Antibody Fv edits against a bacterial DUF7352 domain-containing protein

Target, the DUF7352 domain-containing protein: MKVVWKYELNKRGIVFAKMPLGAEILSIQAQNNVPCIWALVDPEAELTDRAFETLATGEKVEDDNRRKYIGTYQMYGGEFVFHCFELLKK

Starting Fv, numbered sequentially along each chain: VH: QVQLQQSGPGLVKPSQTLSLTCGISGDSISNPLARWNWLRQSPSRGLEWLGRTALQSSWRNDYAVSMKSRITINPDTSRNQFSLQLNSVTPEDTAVYYCARLIIDENYRFGIYFDVWGRGTLVTVSS VL: QSVLTQPPSASGTPGQRVTISCSGSSSNIGSNSVNWYQQVPGKPPKLLIYYNDRRSSGVSDRFSGSKSGTSASLAISGLQSEDEADYYCEAYDDSLRRTVFGGGTKLTVL

In silico complex, binder last:
């Protein structure tokens, strides 16, 4: 049985989240100006670390083929716009 | 350490254009996490937000509704500075003018705030 | 008029505790954090409190902030003559899509 869980990403840069193995990233959005990832998970699966990087529009992105785009979200009515990537293991 | 350095004339005649410049040290005007603002302060109106410029894929400006017809804020990346132009001034535009940086905290939950201010420039509009 | 409402003045004697109120609405203080600025006469505003109750670097622990509902409060304990200044509250407003200020409170130390 799978359920949708929420994970808050509270700061800029690289953030680690512990997710059940095999979690599928569904979306990222700001909820009340707090960036959140929603993932489809098996609650009984063993936890593993997943890494996410947040960058503002206009920040440089390293071209090392490790980044999978998750989504773009806005904060403060669009005053700030951020892009989230998952950092994949090599 | 980020600092803002203001310059410009302190006396402007009615119907003329008020022009001020704010230089930035310790940060880039192109910082995507910053917004570069002009405010002013007078005894009758207190602290009043005028507008801001920011790099959001291209330069984007936002101005107070009351000022929209007369105000321009221009970034200058080569000099790392931004300017204020206010057209058709009257004595009601007499005020101390401030530039300020609005920044989002590294921990996003702690929000946005004006963390650095220029020293201010008194501009008197008078014959 | 300012979007956030502050008393225009406040006063106290050295050693007392003084509070300065800031009243807003559900679209600003009710939904977003409050910042406070101190402006000593002849100087620019300086960030004093951010995120309702967090002191900026170098700010004395005599200054504290709080928020409840659509209102916020700045408290100054052990009042000193150098606390004589103007104090402004500020918050982002979701409806106006910009940050908004209070009218300021002139604190006099008697």

Every structure and outcome here is a computed prediction, with no binding measurement behind it.

1. Heavy R52I + light Y92G is expected to make little difference. Heavy position 52, in CDR-H2, gives up its salt bridge to target E79, and light position 92, in CDR-L3, loses its hold on target Y76. Heavy R60 now pairs with E79, which may compensate. The starting design remains the baseline.

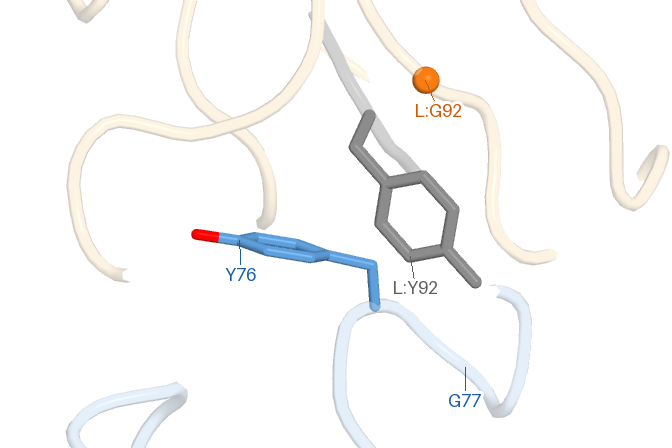
Light Y92G by target Y76 and G77, with the old side chain gray, the new one orange and target residues blue. Only one of the repeated predictions is pictured each time, with dashes for its possible hydrogen bonds; some don't hold up in repeat predictions, and the text doesn't count them.

2. Heavy N107E + light D94L is expected to help and becomes the baseline. In CDR-H3, the glutamate forms a salt bridge with target K11, which the asparagine only grazed. In CDR-L3, leucine packs on target Y76, where aspartate had no lasting contact. Both suit their partners, and either could account for the gain.

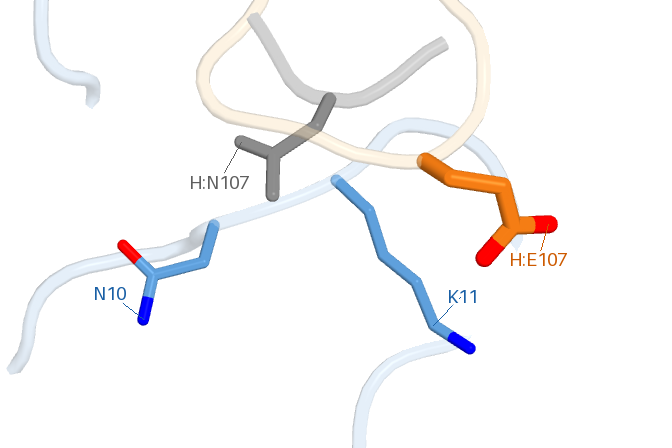
Heavy N107E with target N10 and K11.

3. Light N32D + light R97Q is expected to hurt badly. Position 32, in CDR-L1, still rests on target Y76 but loses its hydrogen bond to target N33, while position 97, in CDR-L3, loses a faint contact with target G77. These small losses hardly explain the drop, though the added negative charge may contribute.

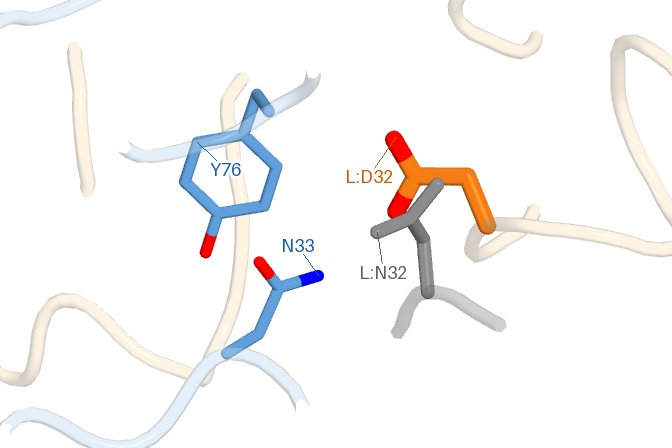
Light N32D with target N33 and Y76.

4. Heavy R35I + heavy G111P is expected to hurt. The CDR-H1 arginine holds target E79 through both a salt bridge and a hydrogen bond to its backbone, whereas isoleucine can only pack against E79 and F80. Proline adds no real contact and may constrain CDR-H3.

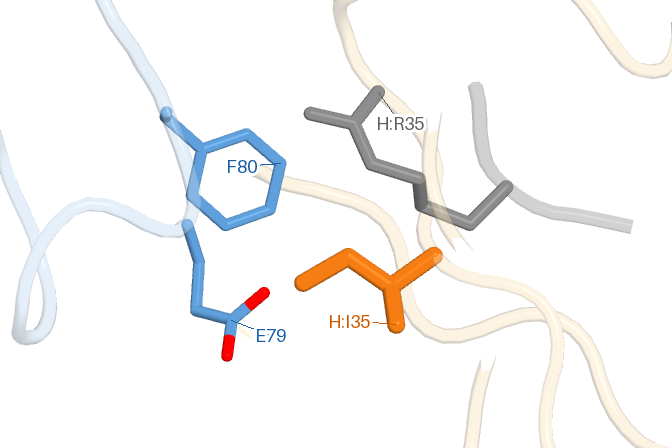
Heavy R35I with target E79 and F80.

5. For heavy E107D + light S33N, no real change is expected, and the baseline stays. The shorter acid loses the salt bridge to target K11, while the CDR-L1 asparagine gains a hydrogen bond to target Y76. The two may cancel, or neither may matter much.

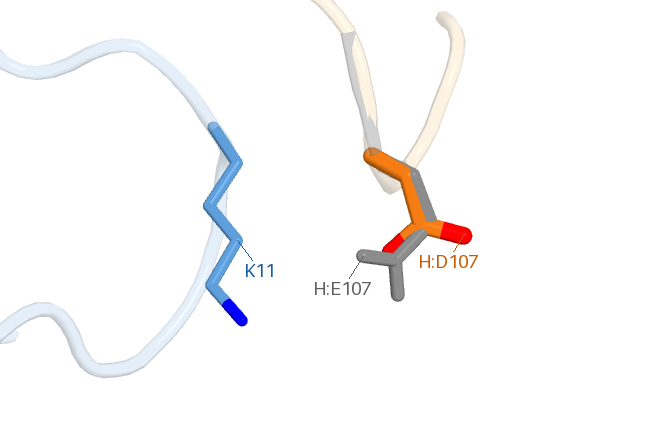
Heavy E107D with target K11.

6. Heavy Q56R + heavy G111K is expected to hurt. The CDR-H2 arginine keeps glutamine's hydrogen bond to the backbone of target E79 and adds one to that of G78, while the lysine only skims the target. The contacts do not explain the decline, but glycine 111 has again been replaced.

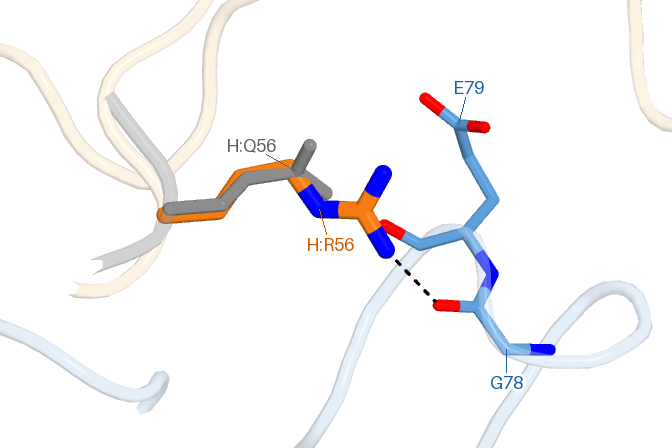
Heavy Q56R with target G78 and E79.

7. Heavy I112L + light Y92R is expected to be neutral and is not kept. The CDR-H3 leucine packs on target Y76 and F80 as isoleucine did, adding a hydrogen bond from its backbone to Y76. The arginine gains a salt bridge to target E79, but light L94 slips off Y76, perhaps offsetting the gains.

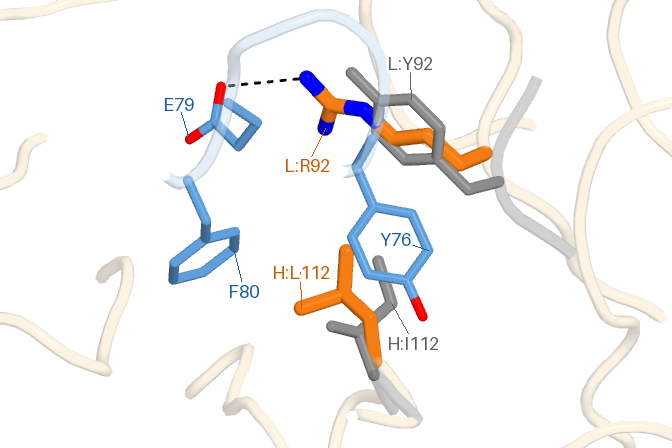
Light Y92R and heavy I112L with target Y76, E79 and F80.

8. Heavy I104E + heavy F110I, both in CDR-H3, is expected to hurt severely. The baseline's F110 nestles among target K11, R12, P35, T54, M75 and F82, and isoleucine loses all that packing. Glutamate 104 pairs with target R12 but leaves F80. A new salt bridge seems a poor trade for so much nonpolar contact.

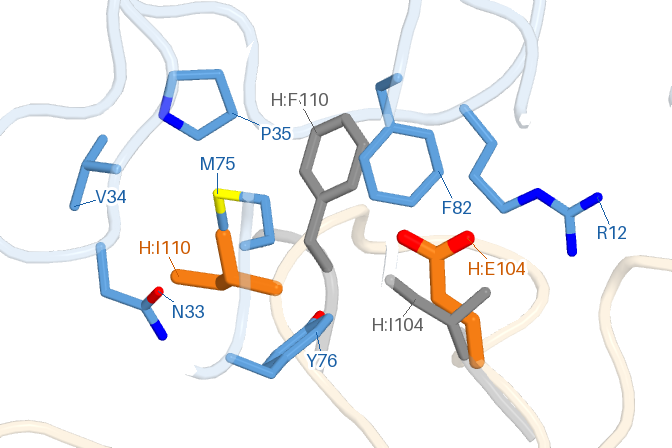
Heavy F110I and I104E with target residues including R12, P35, M75 and F82.

9. With heavy R52G + heavy D105S, the design is expected to be hurt badly. The salt bridge from position 52 to target E79 disappears, and CDR-H3 position 105 barely reaches target R12 before or after. Mutant 1 tolerated losing that bridge, but heavy R60 does not step in here. Changes in loop shape could also be responsible.

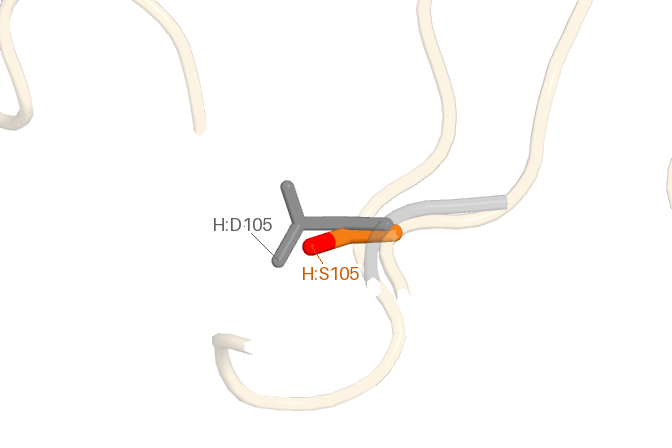
Heavy D105S, with no target residue close enough to draw.

10. Heavy F110L + heavy G111I is expected to hurt. Leucine keeps the packing on target R12, P35 and F82 but loses K11, T54 and M75, suggesting it fills the site less well than the ring. Isoleucine 111 gains no useful contact.

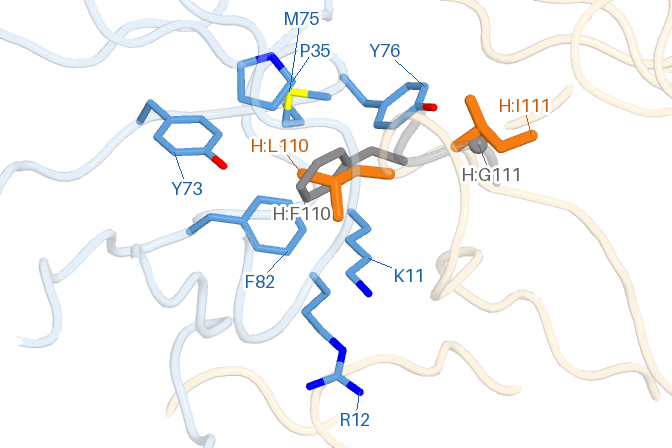
Heavy F110L and G111I with target residues including K11, R12, P35, M75 and F82.

11. Light S56P + light R97K is expected to leave things level, so the baseline stands. Position 56, in CDR-L2, has no stable contact with the target either way. Lysine 97 keeps the positive charge and loses only a marginal touch on target G77.

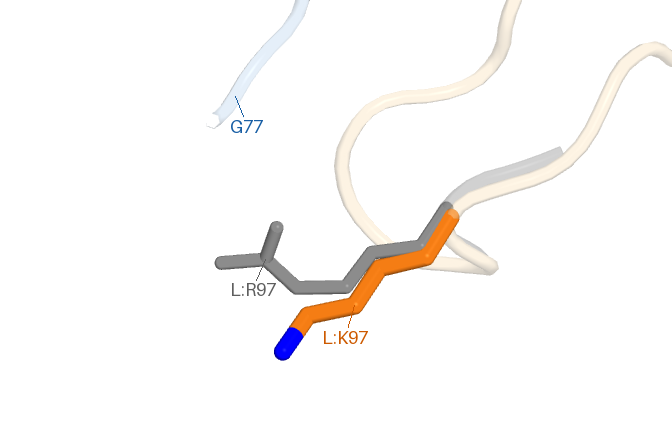
Light R97K with target G77.

12. Heavy I104E + light N32I is expected to hurt greatly. The glutamate again pairs with target R12, this time staying against F80 and F82, where burying a charge is probably costly. Light I32 still packs on target Y76 but loses the hydrogen bond to target N33.

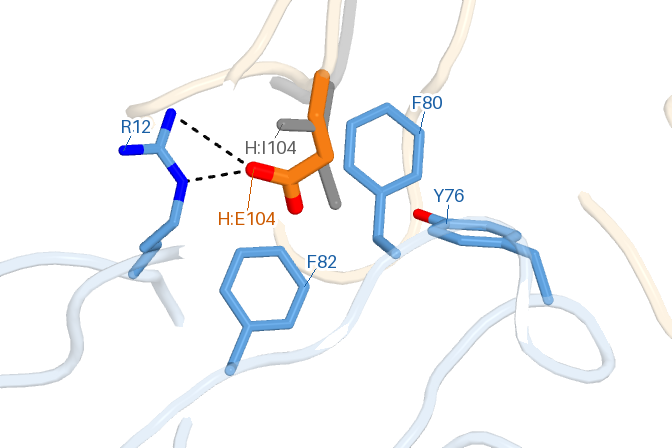
Heavy I104E with target R12, Y76, F80 and F82.

13. Heavy P32S + heavy I104P is expected to hurt. The CDR-H1 serine keeps contact with target G58 but not E59. Proline 104 gains a hydrogen bond from its backbone to target R12 yet loses F82, and heavy Q56 lets go of target E79. Poorer cover of the aromatic patch is a plausible cause.

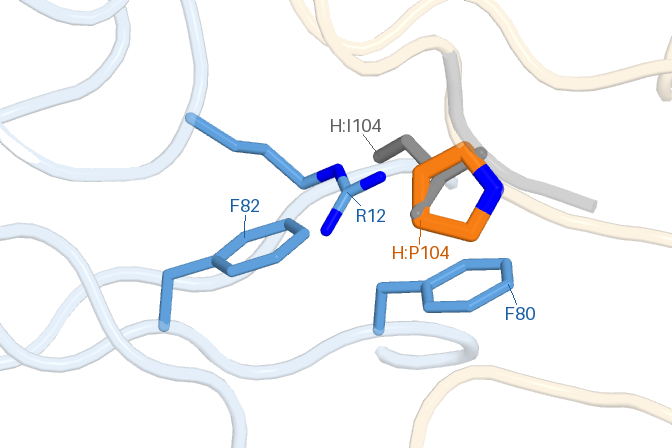
Heavy I104P with target R12, F80 and F82.

14. Heavy F110Y + light R97Y is expected to hurt. Tyrosine 110 retains the ring's packing and adds hydrogen bonds to target Y73 and the K11 backbone, while light position 97 still only brushes target G77. The contacts leave the loss unexplained; burying a hydroxyl or removing the positive charge might be to blame.

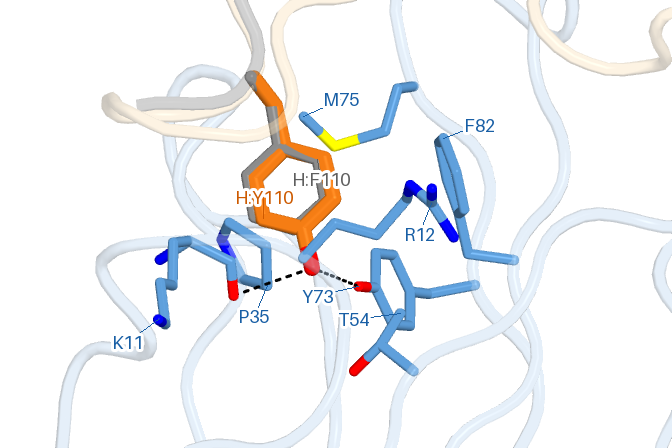
Heavy F110Y with target residues including K11, P35, Y73, M75 and F82.

15. Heavy P32V + light Y92W is expected to help, giving a new baseline. Tryptophan keeps tyrosine's packing on target Y76 and E79 and adds a hydrogen bond to the Y76 backbone. Valine stays on target G58 but leaves E59. The tryptophan is the more apparent gain, although neither edit is tested alone.

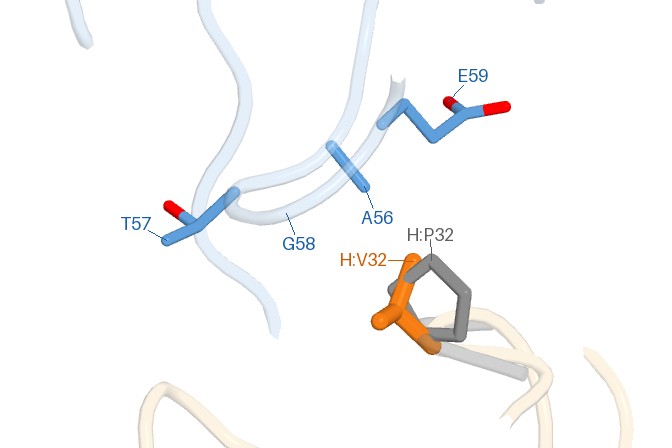
Heavy P32V with target A56, T57, G58 and E59.

16. Heavy L33I + heavy G111F is expected to hurt. The CDR-H1 leucine packs on target R12 and E59, while isoleucine, branching nearer the backbone, makes only glancing contacts. Phenylalanine 111 finds nothing to pack on, and the salt bridge from heavy E107 to target K11 is lost.

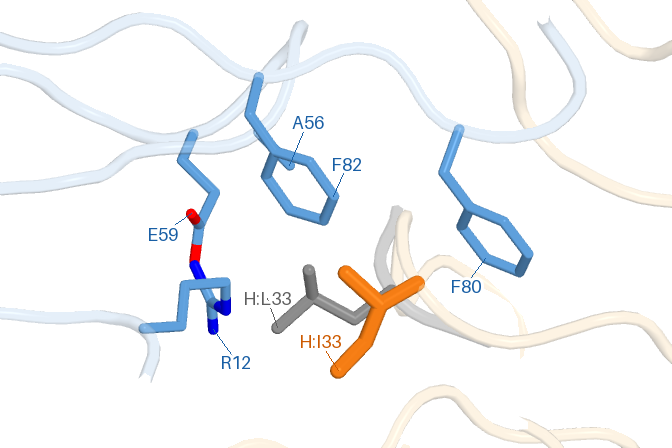
Heavy L33I with target R12, A56, E59, F80 and F82.

17. Heavy E106D + light N32T is expected to help and is carried forward. The CDR-H3 aspartate keeps the backbone-to-backbone hydrogen bond with target R12 and adds a salt bridge to it, while heavy F110 now also reaches target L9. Threonine stays on target Y76 without bonding to N33, so that bond appears dispensable.

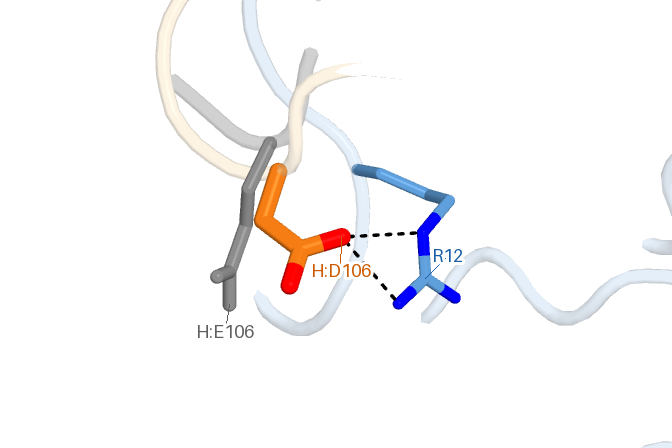
Heavy E106D with target R12.

Mutant 17 is the best design overall, with a confidently modelled interface, and is predicted to be far better than the start. It carries heavy P32V + E106D + N107E and light N32T + Y92W + D94L.

Final Fv: VH: QVQLQQSGPGLVKPSQTLSLTCGISGDSISNVLARWNWLRQSPSRGLEWLGRTALQSSWRNDYAVSMKSRITINPDTSRNQFSLQLNSVTPEDTAVYYCARLIIDDEYRFGIYFDVWGRGTLVTVSS VL: QSVLTQPPSASGTPGQRVTISCSGSSSNIGSTSVNWYQQVPGKPPKLLIYYNDRRSSGVSDRFSGSKSGTSASLAISGLQSEDEADYYCEAWDLSLRRTVFGGGTKLTVL

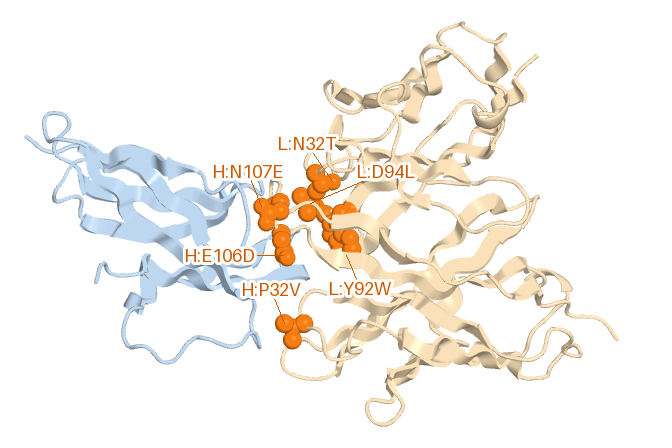
The final complex, with the target pale blue, the binder pale orange and side chains that differ from the start as orange spheres.

The predictions favor a nonpolar core in CDR-H3: phenylalanine at heavy 110 against target P35, M75 and F82, isoleucine at heavy 104 on target F80 and F82, and isoleucine or leucine at heavy 112. Target Y76 is best covered by tryptophan at light 92, leucine at light 94 and threonine at light 32. Around this core, they favor complementary charges, with acids at heavy 106 and 107 facing target R12 and K11, and arginines at heavy 35, 52 and 109 facing target E79 (35 and 52) and E8 (109).

The predictions argue against glutamate or proline at heavy 104, and against replacing heavy F110, L33 or G111, the last of which probably serves loop shape. Light 97 seems best left positive. Because all edits come in pairs, these preferences are inferences, and extra hydrogen bonds or salt bridges do not by themselves guarantee better predicted binding.